# Side-chain preferences of a minibinder against rifampin ADP-ribosylating transferase ARR-2

The surface that this 94-residue minibinder covers on ARR-2, a rifampin ADP-ribosylating transferase from Nocardioides, is assembled from helices, short stretches of strand and several loops. Aromatic and aliphatic side chains lie among charged ones, and the binder meets them chiefly through its second helix.

Target sequence: MGARTPVTYDHHDHVPGPYLHGTRVELSPGDELVAGCSSNFQEGRVSNHLYFTTLESTAAWGAQLATALAGREGRGHVYVVEPTGPFEDDPNVTDKRFPGNPTESYRTRHPLRVLHEVDDWQEHPPEALQAMLESLAKLREQGLDVIED

Starting binder sequence: RLLALAEQAVEALRFEFEVEWEPDPEAPPDTIEFEASDEDLRTATVTVGRRRARLVRRPGLPPLTGAQSRRLVASRLGGLDQLLKALLHGDPAQ

Modelled complex:
């Protein structure tokens, strides 16, 4: 089987919002997240893409796991964001043979504008969070703890 | 790699389901499919390549519809995706 090309979306009409980004970093309305550039407040490392999702539960994972991996207390933050340019399916967890994009995960090379915070999102229980961290150890044993960025 | 991530997503559900893997030699080797009983709200099946996981909702937890169970599987896959992305950004922020 050959590699599959991710689907690219030129306009928001094909993927209805809201668009969500979970993070450990406190952001404000009007902030822009920019791929290939970082701030002292946001991240110490740079990625080629910005990632977002239309599922609150996936964004909650992003907030909680990023916070836990950084060794910080708290649950992190979930923001409503607006992509400012084209975006595509996230190739790390999607395959056109897996029914649709079940994680509803996307990525873009263009800025994401922060619109506002979601305050009422539901946290994953501590036991579920721990199970995810344990799965990381297993992925590392298999050499599968990397992403395509 | 997607098959391995899907297997780990199912393994991450052991907190909420008993998970039993078995061979599924008739399944296509690169397929991931979800099936749920329309009459048994405590079971679901996830096919990952030529293996099949039967999921049984643990006693004491509320039963789930097939749609709810599918969302849990998708949530765990999304969680693993987010975990790997956090490693991409792995240095502590100040």
């Amino acid at each position: 089987m050959g590699a599959r090309t991710p689907v690219t979306y030129d306009h928001h009409d094909h993927v209805p919002g809201p668009y969500l980004h979970g993070t450990r970093v406190e952001l404000s309305p009007g902030d822009e997240l920019v791929a290939g550039c970082s701030s002292n407040f946001q991240e110490g490392r740079v990625s080629n893409h910005l990632y977002f999702t239309t599922l609150e539960s996936t964004a909650a994972w992003g907030a909680q796991l990023a916070t836990a991996l950084a060794g910080r207390e708290g649950r992190g933050h979930v923001y409503v964001v607006e992509p400012t340019g084209p975006f595509e399916d996230d190739p790390n967890v999607t395959d056109k043979r897996f029914p649709g994009n079940p994680t509803e995960s996307y990525r873009t090379r263009h800025p994401l504008r922060v619109l506002h915070e979601v305050d009422d999102w539901q946290e994953h229980p501590p036991e579920a969070l721990q199970a995810m961290l344990e799965s990381l150890a297993k992925l590392r044993e298999q050499g599968l703890d990397v992403i395509e960025d | 790699r997607l098959l391995a991530l899907a297997e780990q997503a199912v393994e991450a559900l052991r907190f909420e389901f008993e998970v039993e893997w078995e061979p599924d030699p008739e399944a296509p080797p690169d397929t991931i499919e979800f099936e749920a009983s329309d009459e048994d709200l405590r079971t679901a099946t996830v096919t990952v390549g030529r293996r099949r996981a039967r999921l049984v909702r643990r006693p004491g937890l509320p039963p789930l519809t097939g749609a709810q169970s599918r969302r849990l599987v998708a949530s765990r896959l999304g969680g693993l995706d987010q975990l790997l992305k956090a490693l991409l950004h792995g240095d502590p922020a100040q």

All structures and binding effects described here are predicted by computation, and none is measured. Each variant is made from the best design so far and compared with it.

## K85R

Binder Lys85, in helix 2, rests against target Tyr51 and forms a salt bridge with target Asp90. Replacing it with arginine is predicted to diminish binding. The variant cannot be placed reliably on the target, so no contacts explain the result, but retaining the charge is evidently insufficient in this background.

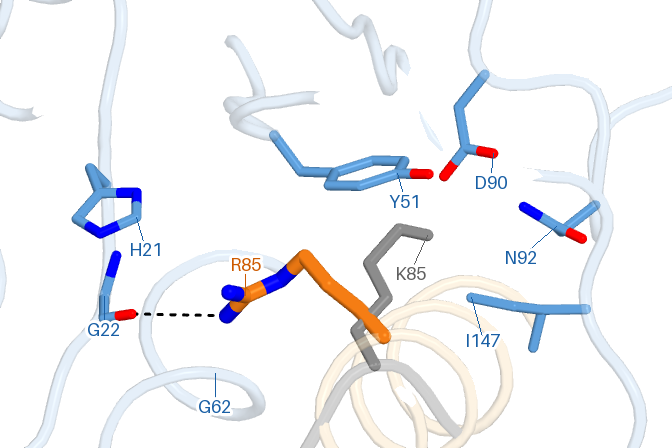
K85R, with the old side chain in gray, the new in orange, and target residues including Tyr51, Asp90 and Ile147 in blue. Each close-up shows one of several predicted models, with close polar atoms joined by dashes; the text goes by what most predictions agree on, which may be fewer bonds.

## K85L

Leucine replaces the same lysine beside target Tyr51 and Asp90. The calculation strongly disfavors this mutation. No dependable model emerges, although leucine cannot form a salt bridge and might leave the target carboxylate without a partner.

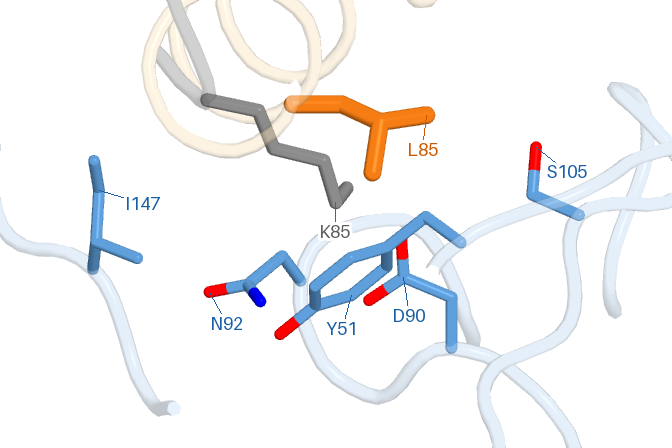
K85L beside target Tyr51, Asp90 and Ile147.

## G78E+L80F+K85R

Three helix 2 positions change: Gly78, which grazes target Thr58, Trp61 and Thr103; Leu80, which contacts target Met132; and the salt-bridging Lys85. The combination is predicted to be highly deleterious. Its binding geometry is uncertain, and while larger side chains may crowd the helix face, no single mutation can be blamed.

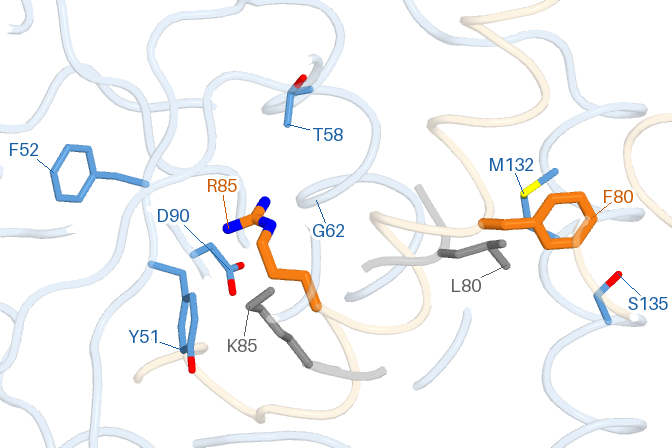
L80F and K85R with target Tyr51, Asp90, Met132 and Ser135.

## D81A

Binder Asp81, in helix 2, touches target Val93 and lies close to the like charge of target Asp90. Alanine here is predicted to stabilize the complex and is carried forward. Ala81 only brushes Val93, while binder Ser75 gains a hydrogen bond to target Ser57 and binder Leu83 reaches target Met132. Relief of repulsion between the carboxylates probably outweighs the lost packing.

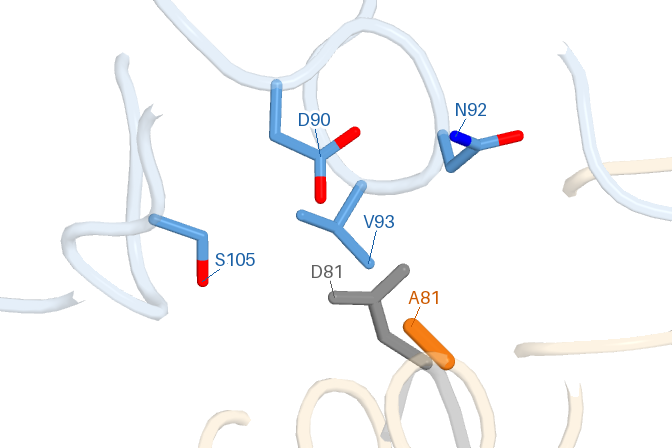
D81A near target Asp90, Asn92 and Val93.

## L80Y+P92K+Q94N

Binder Leu80 now lies against target Met132 and Ser135. In the binder's terminal loop, Pro92 lightly touches target Thr23, and Gln94 skims target Ser39 and Asn40. Mutating all three is predicted to diminish binding sharply. No trustworthy structure results; an aromatic ring may fit poorly at position 80, but the loop mutations could also be responsible.

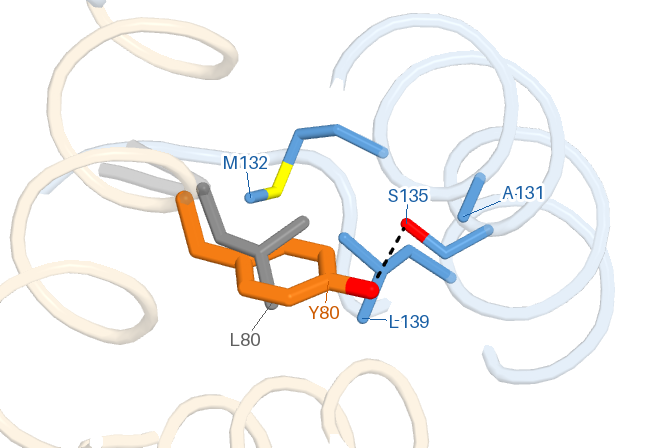
L80Y among target Ala131, Met132, Ser135 and Leu139.

## Q8T+S75L

Gln8, in binder helix 1, contacts target Lys138 and Leu139 and makes a backbone hydrogen bond with Ser135. Ser75, in helix 2, hydrogen-bonds to target Ser57 and Trp61. The double mutation is heavily disfavored by the calculation. Its placement is unresolved, but leucine lacks serine's hydroxyl and threonine lacks glutamine's reach, and either loss could matter.

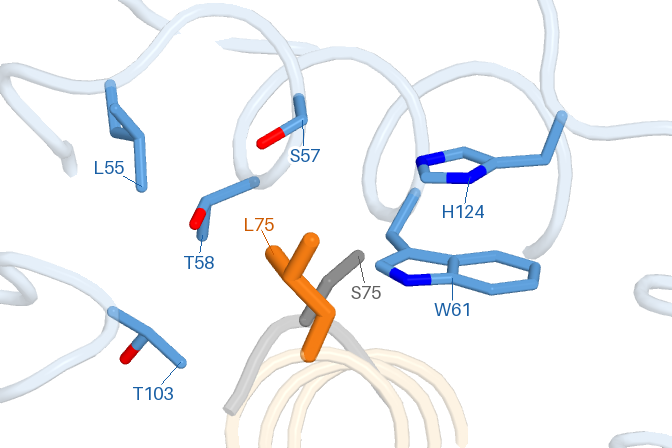
S75L beside target Ser57, Trp61 and His124.

## A12S+L83F+K85N

Binder Ala12 sits at the edge of contact with target Ala131, Met132 and Ser135. Leu83 meets a hydrophobic patch of target Leu65, Leu69, Met132, Leu133 and Leu136, and Lys85 engages target Tyr51, Ile147 and Asp90. Together these mutations are predicted to destabilize the complex greatly. Without a reliable model, crowding by phenylalanine and loss of the salt bridge remain conjectures.

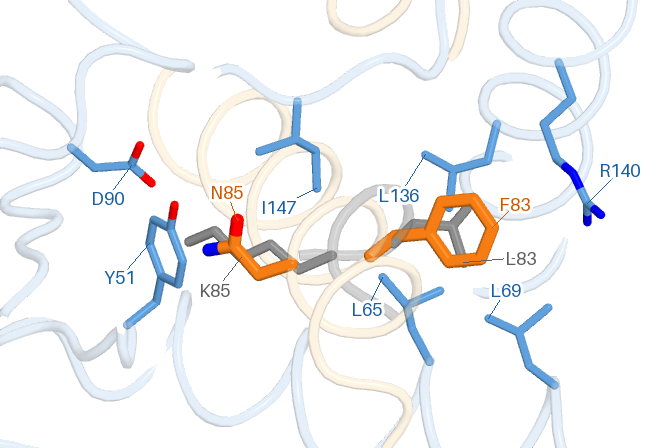
L83F and K85N with target Tyr51, Leu65, Leu69, Asp90 and Leu136.

## I32V+S75D

Ile32, in binder strand 2, leans on target Phe98, and Ser75 bonds to target Ser57 and Trp61. This pair of mutations is predicted to boost binding substantially, and both are kept. Val32 contacts target Arg97, Phe98 and Pro99, and binder Arg70 and Val73 also reach Phe98. Asp75 retains hydrogen bonding to Trp61 and packs against it, though the Ser57 bond is absent in this model. Closer seating on the Phe98 loop and a better fit at Trp61 may both contribute.

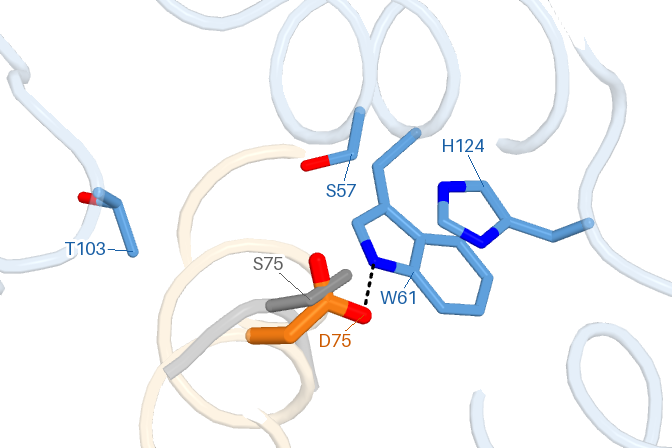
S75D with target Ser57, Trp61, Thr103 and His124.

## L83G

Glycine replaces binder Leu83, removing the side chain that meets the target patch around Leu65, Leu69 and Leu136. The mutation is favored by the calculation and joins the best design so far. Gly83 makes little contact, but binder Leu80 and Leu84 now reach target Leu136, which binder Leu87 releases. Although glycine usually costs helix stability, removing bulk here may let the helix settle more favorably.

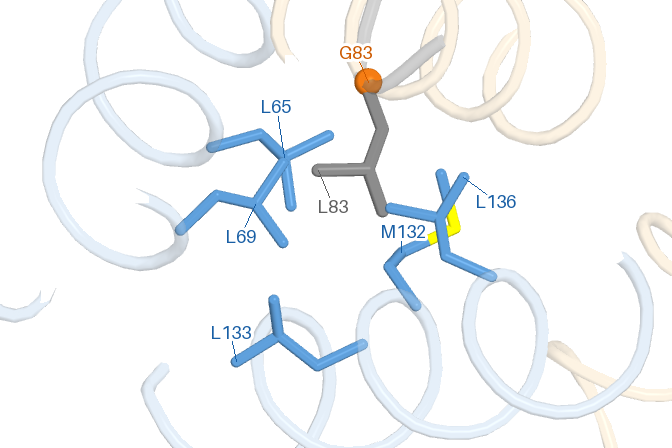
L83G facing target Leu65, Leu69, Met132, Leu133 and Leu136.

## D75K

In the best design so far, Asp75 hydrogen-bonds to both target Ser57 and Trp61 and lies against the latter. Reversing its charge is predicted to be severely deleterious. Lys75 makes neither bond and scarcely meets either residue, and binder Ala74 loses target Phe98. The site appears to prefer a short hydrogen-bond acceptor.

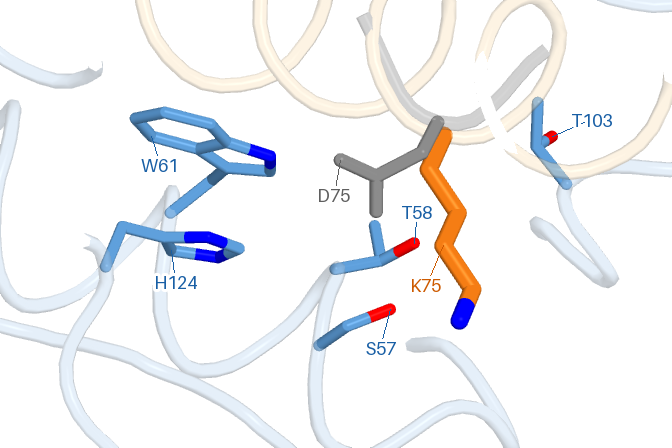
D75K near target Ser57, Thr58 and Trp61.

## R70A+R76V+D91Q

Binder Arg70 contacts target Phe98 and bonds to the Pro99 backbone, Arg76 lies across target Trp61 and Met132, and the loop residue Asp91 pairs with target Arg24. The calculation strongly disfavors replacing them together. The binder shifts: Ala70 has no stable contact, Val76 keeps only Met132, and Gln91 bonds to target Gln42. The lost salt bridge and reduced packing at Trp61 and Phe98 are all plausible causes.

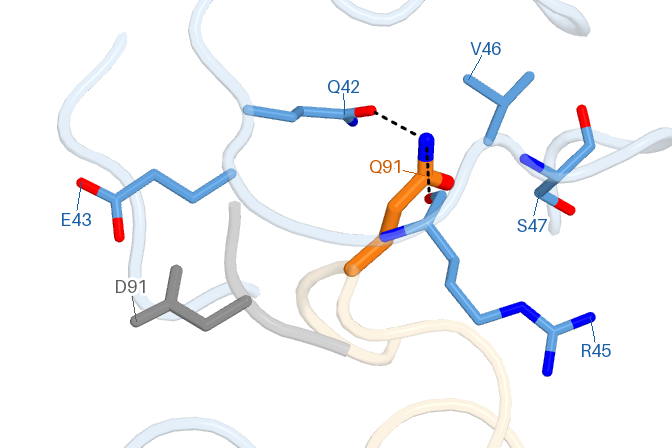
D91Q near target Gln42 and Arg45, with the old binder superimposed on the new pose.

## A4T+G79K+L88K

Binder Ala4 contacts target Leu144, Gly79 grazes target Trp61, Leu65 and Met132, and Leu88 rests on target Ile147. The variant is predicted to diminish binding markedly. Lys79 engages Trp61 and Lys88 forms a salt bridge with target Asp145, yet Thr4 disengages, and binder Gln8, Phe15 and Asp75 each lose an interaction. The new contacts seem not to repay the wider disturbance.

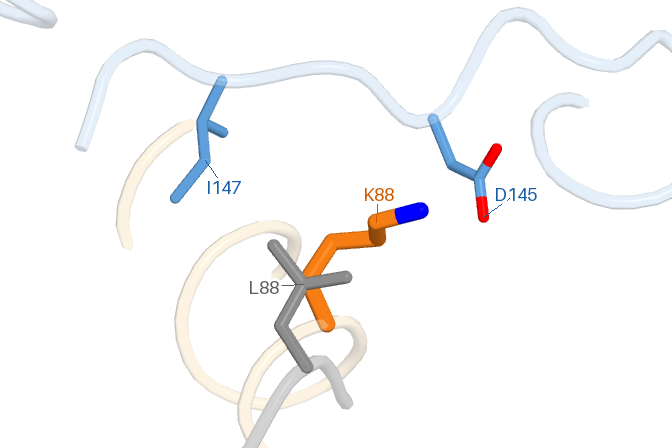
L88K beside target Asp145 and Ile147.

## G83A+K85R

Binder Gly83 sits just off the target's leucine patch, while Lys85 contacts target Tyr51 and Ile147 and pairs with Asp90. Enlarging both is predicted to destabilize the complex considerably. Ala83 reaches target Leu65 and Leu136, and Arg85 keeps the packing but lacks the salt bridge. Binder Arg70 and Val73 also leave target Phe98. Either the missing ion pair or a displaced helix could account for the result.

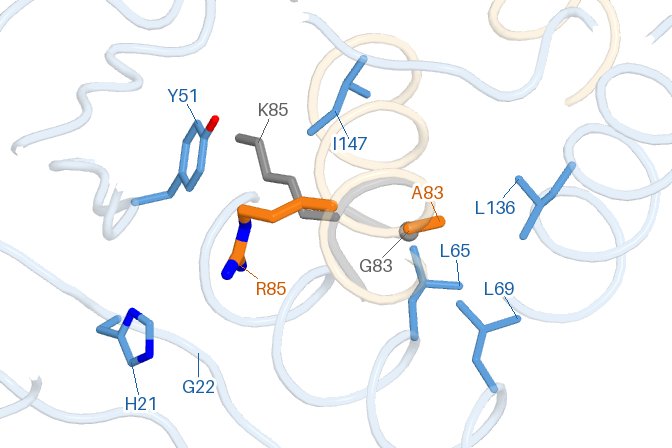
G83A and K85R with target Tyr51, Leu65, Leu136 and Ile147.

## A12F+L87M

Ala12, in binder helix 1, only skims the target helix around Met132, and Leu87, in helix 2, touches target Leu69 and Arg140. The pair of mutations is predicted to be strongly deleterious. Phe12 meets target Ala131 and Met132, and Met87 adds Leu136, but binder Leu2, Gln8 and Arg70 lose interactions. This mixed exchange does not readily explain so large an effect.

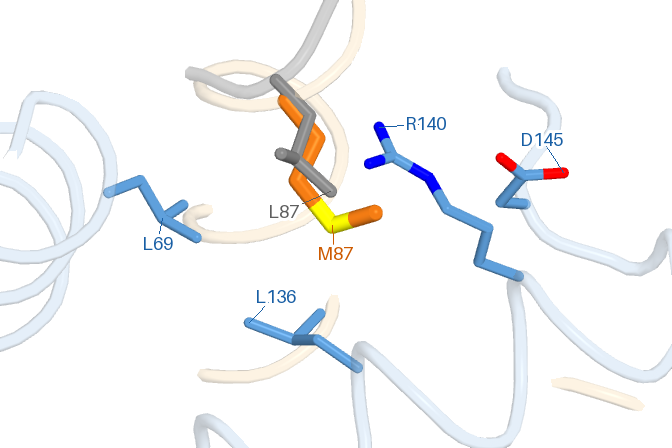
L87M among target Leu69, Leu136 and Arg140.

## F15T+L77I+K85R

Binder Phe15, in helix 1, contacts target Glu127. In helix 2, Leu77 lies against target Val93 and Phe98, and Lys85 engages target Tyr51, Ile147 and Asp90. The combination is predicted to be beneficial and is retained. Thr15 largely withdraws, Ile77 adds target Thr103, and Arg85 preserves both packing and salt bridge, although binder Arg70 and Val73 leave the target's Phe98 loop. Because K85R alone is disfavored in the starting design, its effect may depend on context, or the other mutations may offset a cost.

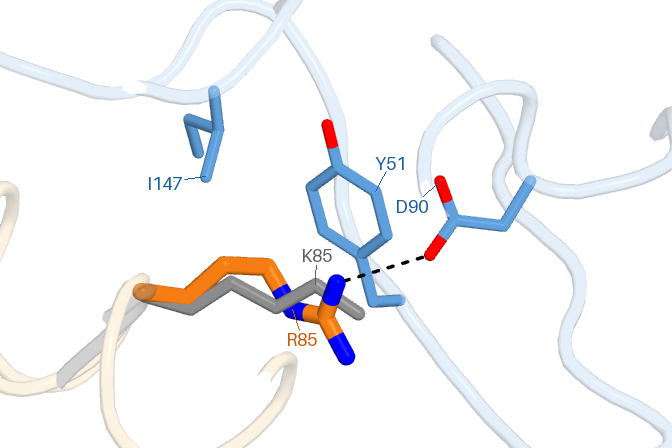
K85R with target Tyr51, Asp90 and Ile147.

## F15T+I32V+S75D+L77I+D81A+L83G+K85R

The best design overall carries these seven mutations. It is strongly favored by the calculation over the start, and its interface is modelled with confidence.

Final binder sequence: RLLALAEQAVEALRTEFEVEWEPDPEAPPDTVEFEASDEDLRTATVTVGRRRARLVRRPGLPPLTGAQSRRLVADRIGGLAQGLRALLHGDPAQ

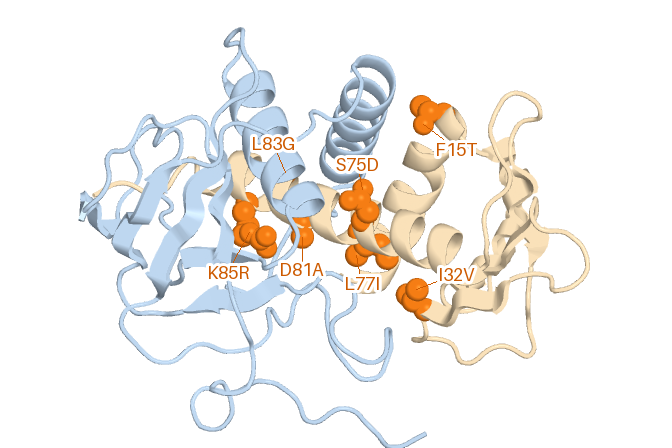
The final complex, with the target in pale blue, the binder in pale orange, and side chains that differ from the start as orange spheres.

The predictions favor an interface carried by binder helix 2, with aliphatic side chains at position 77 against target Val93, Phe98 and Thr103, and at 80, 84, 87 and 88 against the surface around target Leu69, Met132, Leu136 and Ile147. Binder Arg76 covers target Trp61 and Met132, Val32 holds the target's Phe98 loop, and Gln8 and Asp91 add flanking polar contacts.

Single mutations give the clearest guidance, favoring a short hydrogen-bond acceptor at binder position 75, a small neutral residue at 81, glycine over leucine at 83, and a positive side chain at 85 that can pair with target Asp90. The predictions argue against an acid at 81, lysine at 75 and leucine at 85. Less certainly, since the evidence comes from combinations, they discourage added bulk at 78 and 79 and aromatic rings at 12, 80 and 83.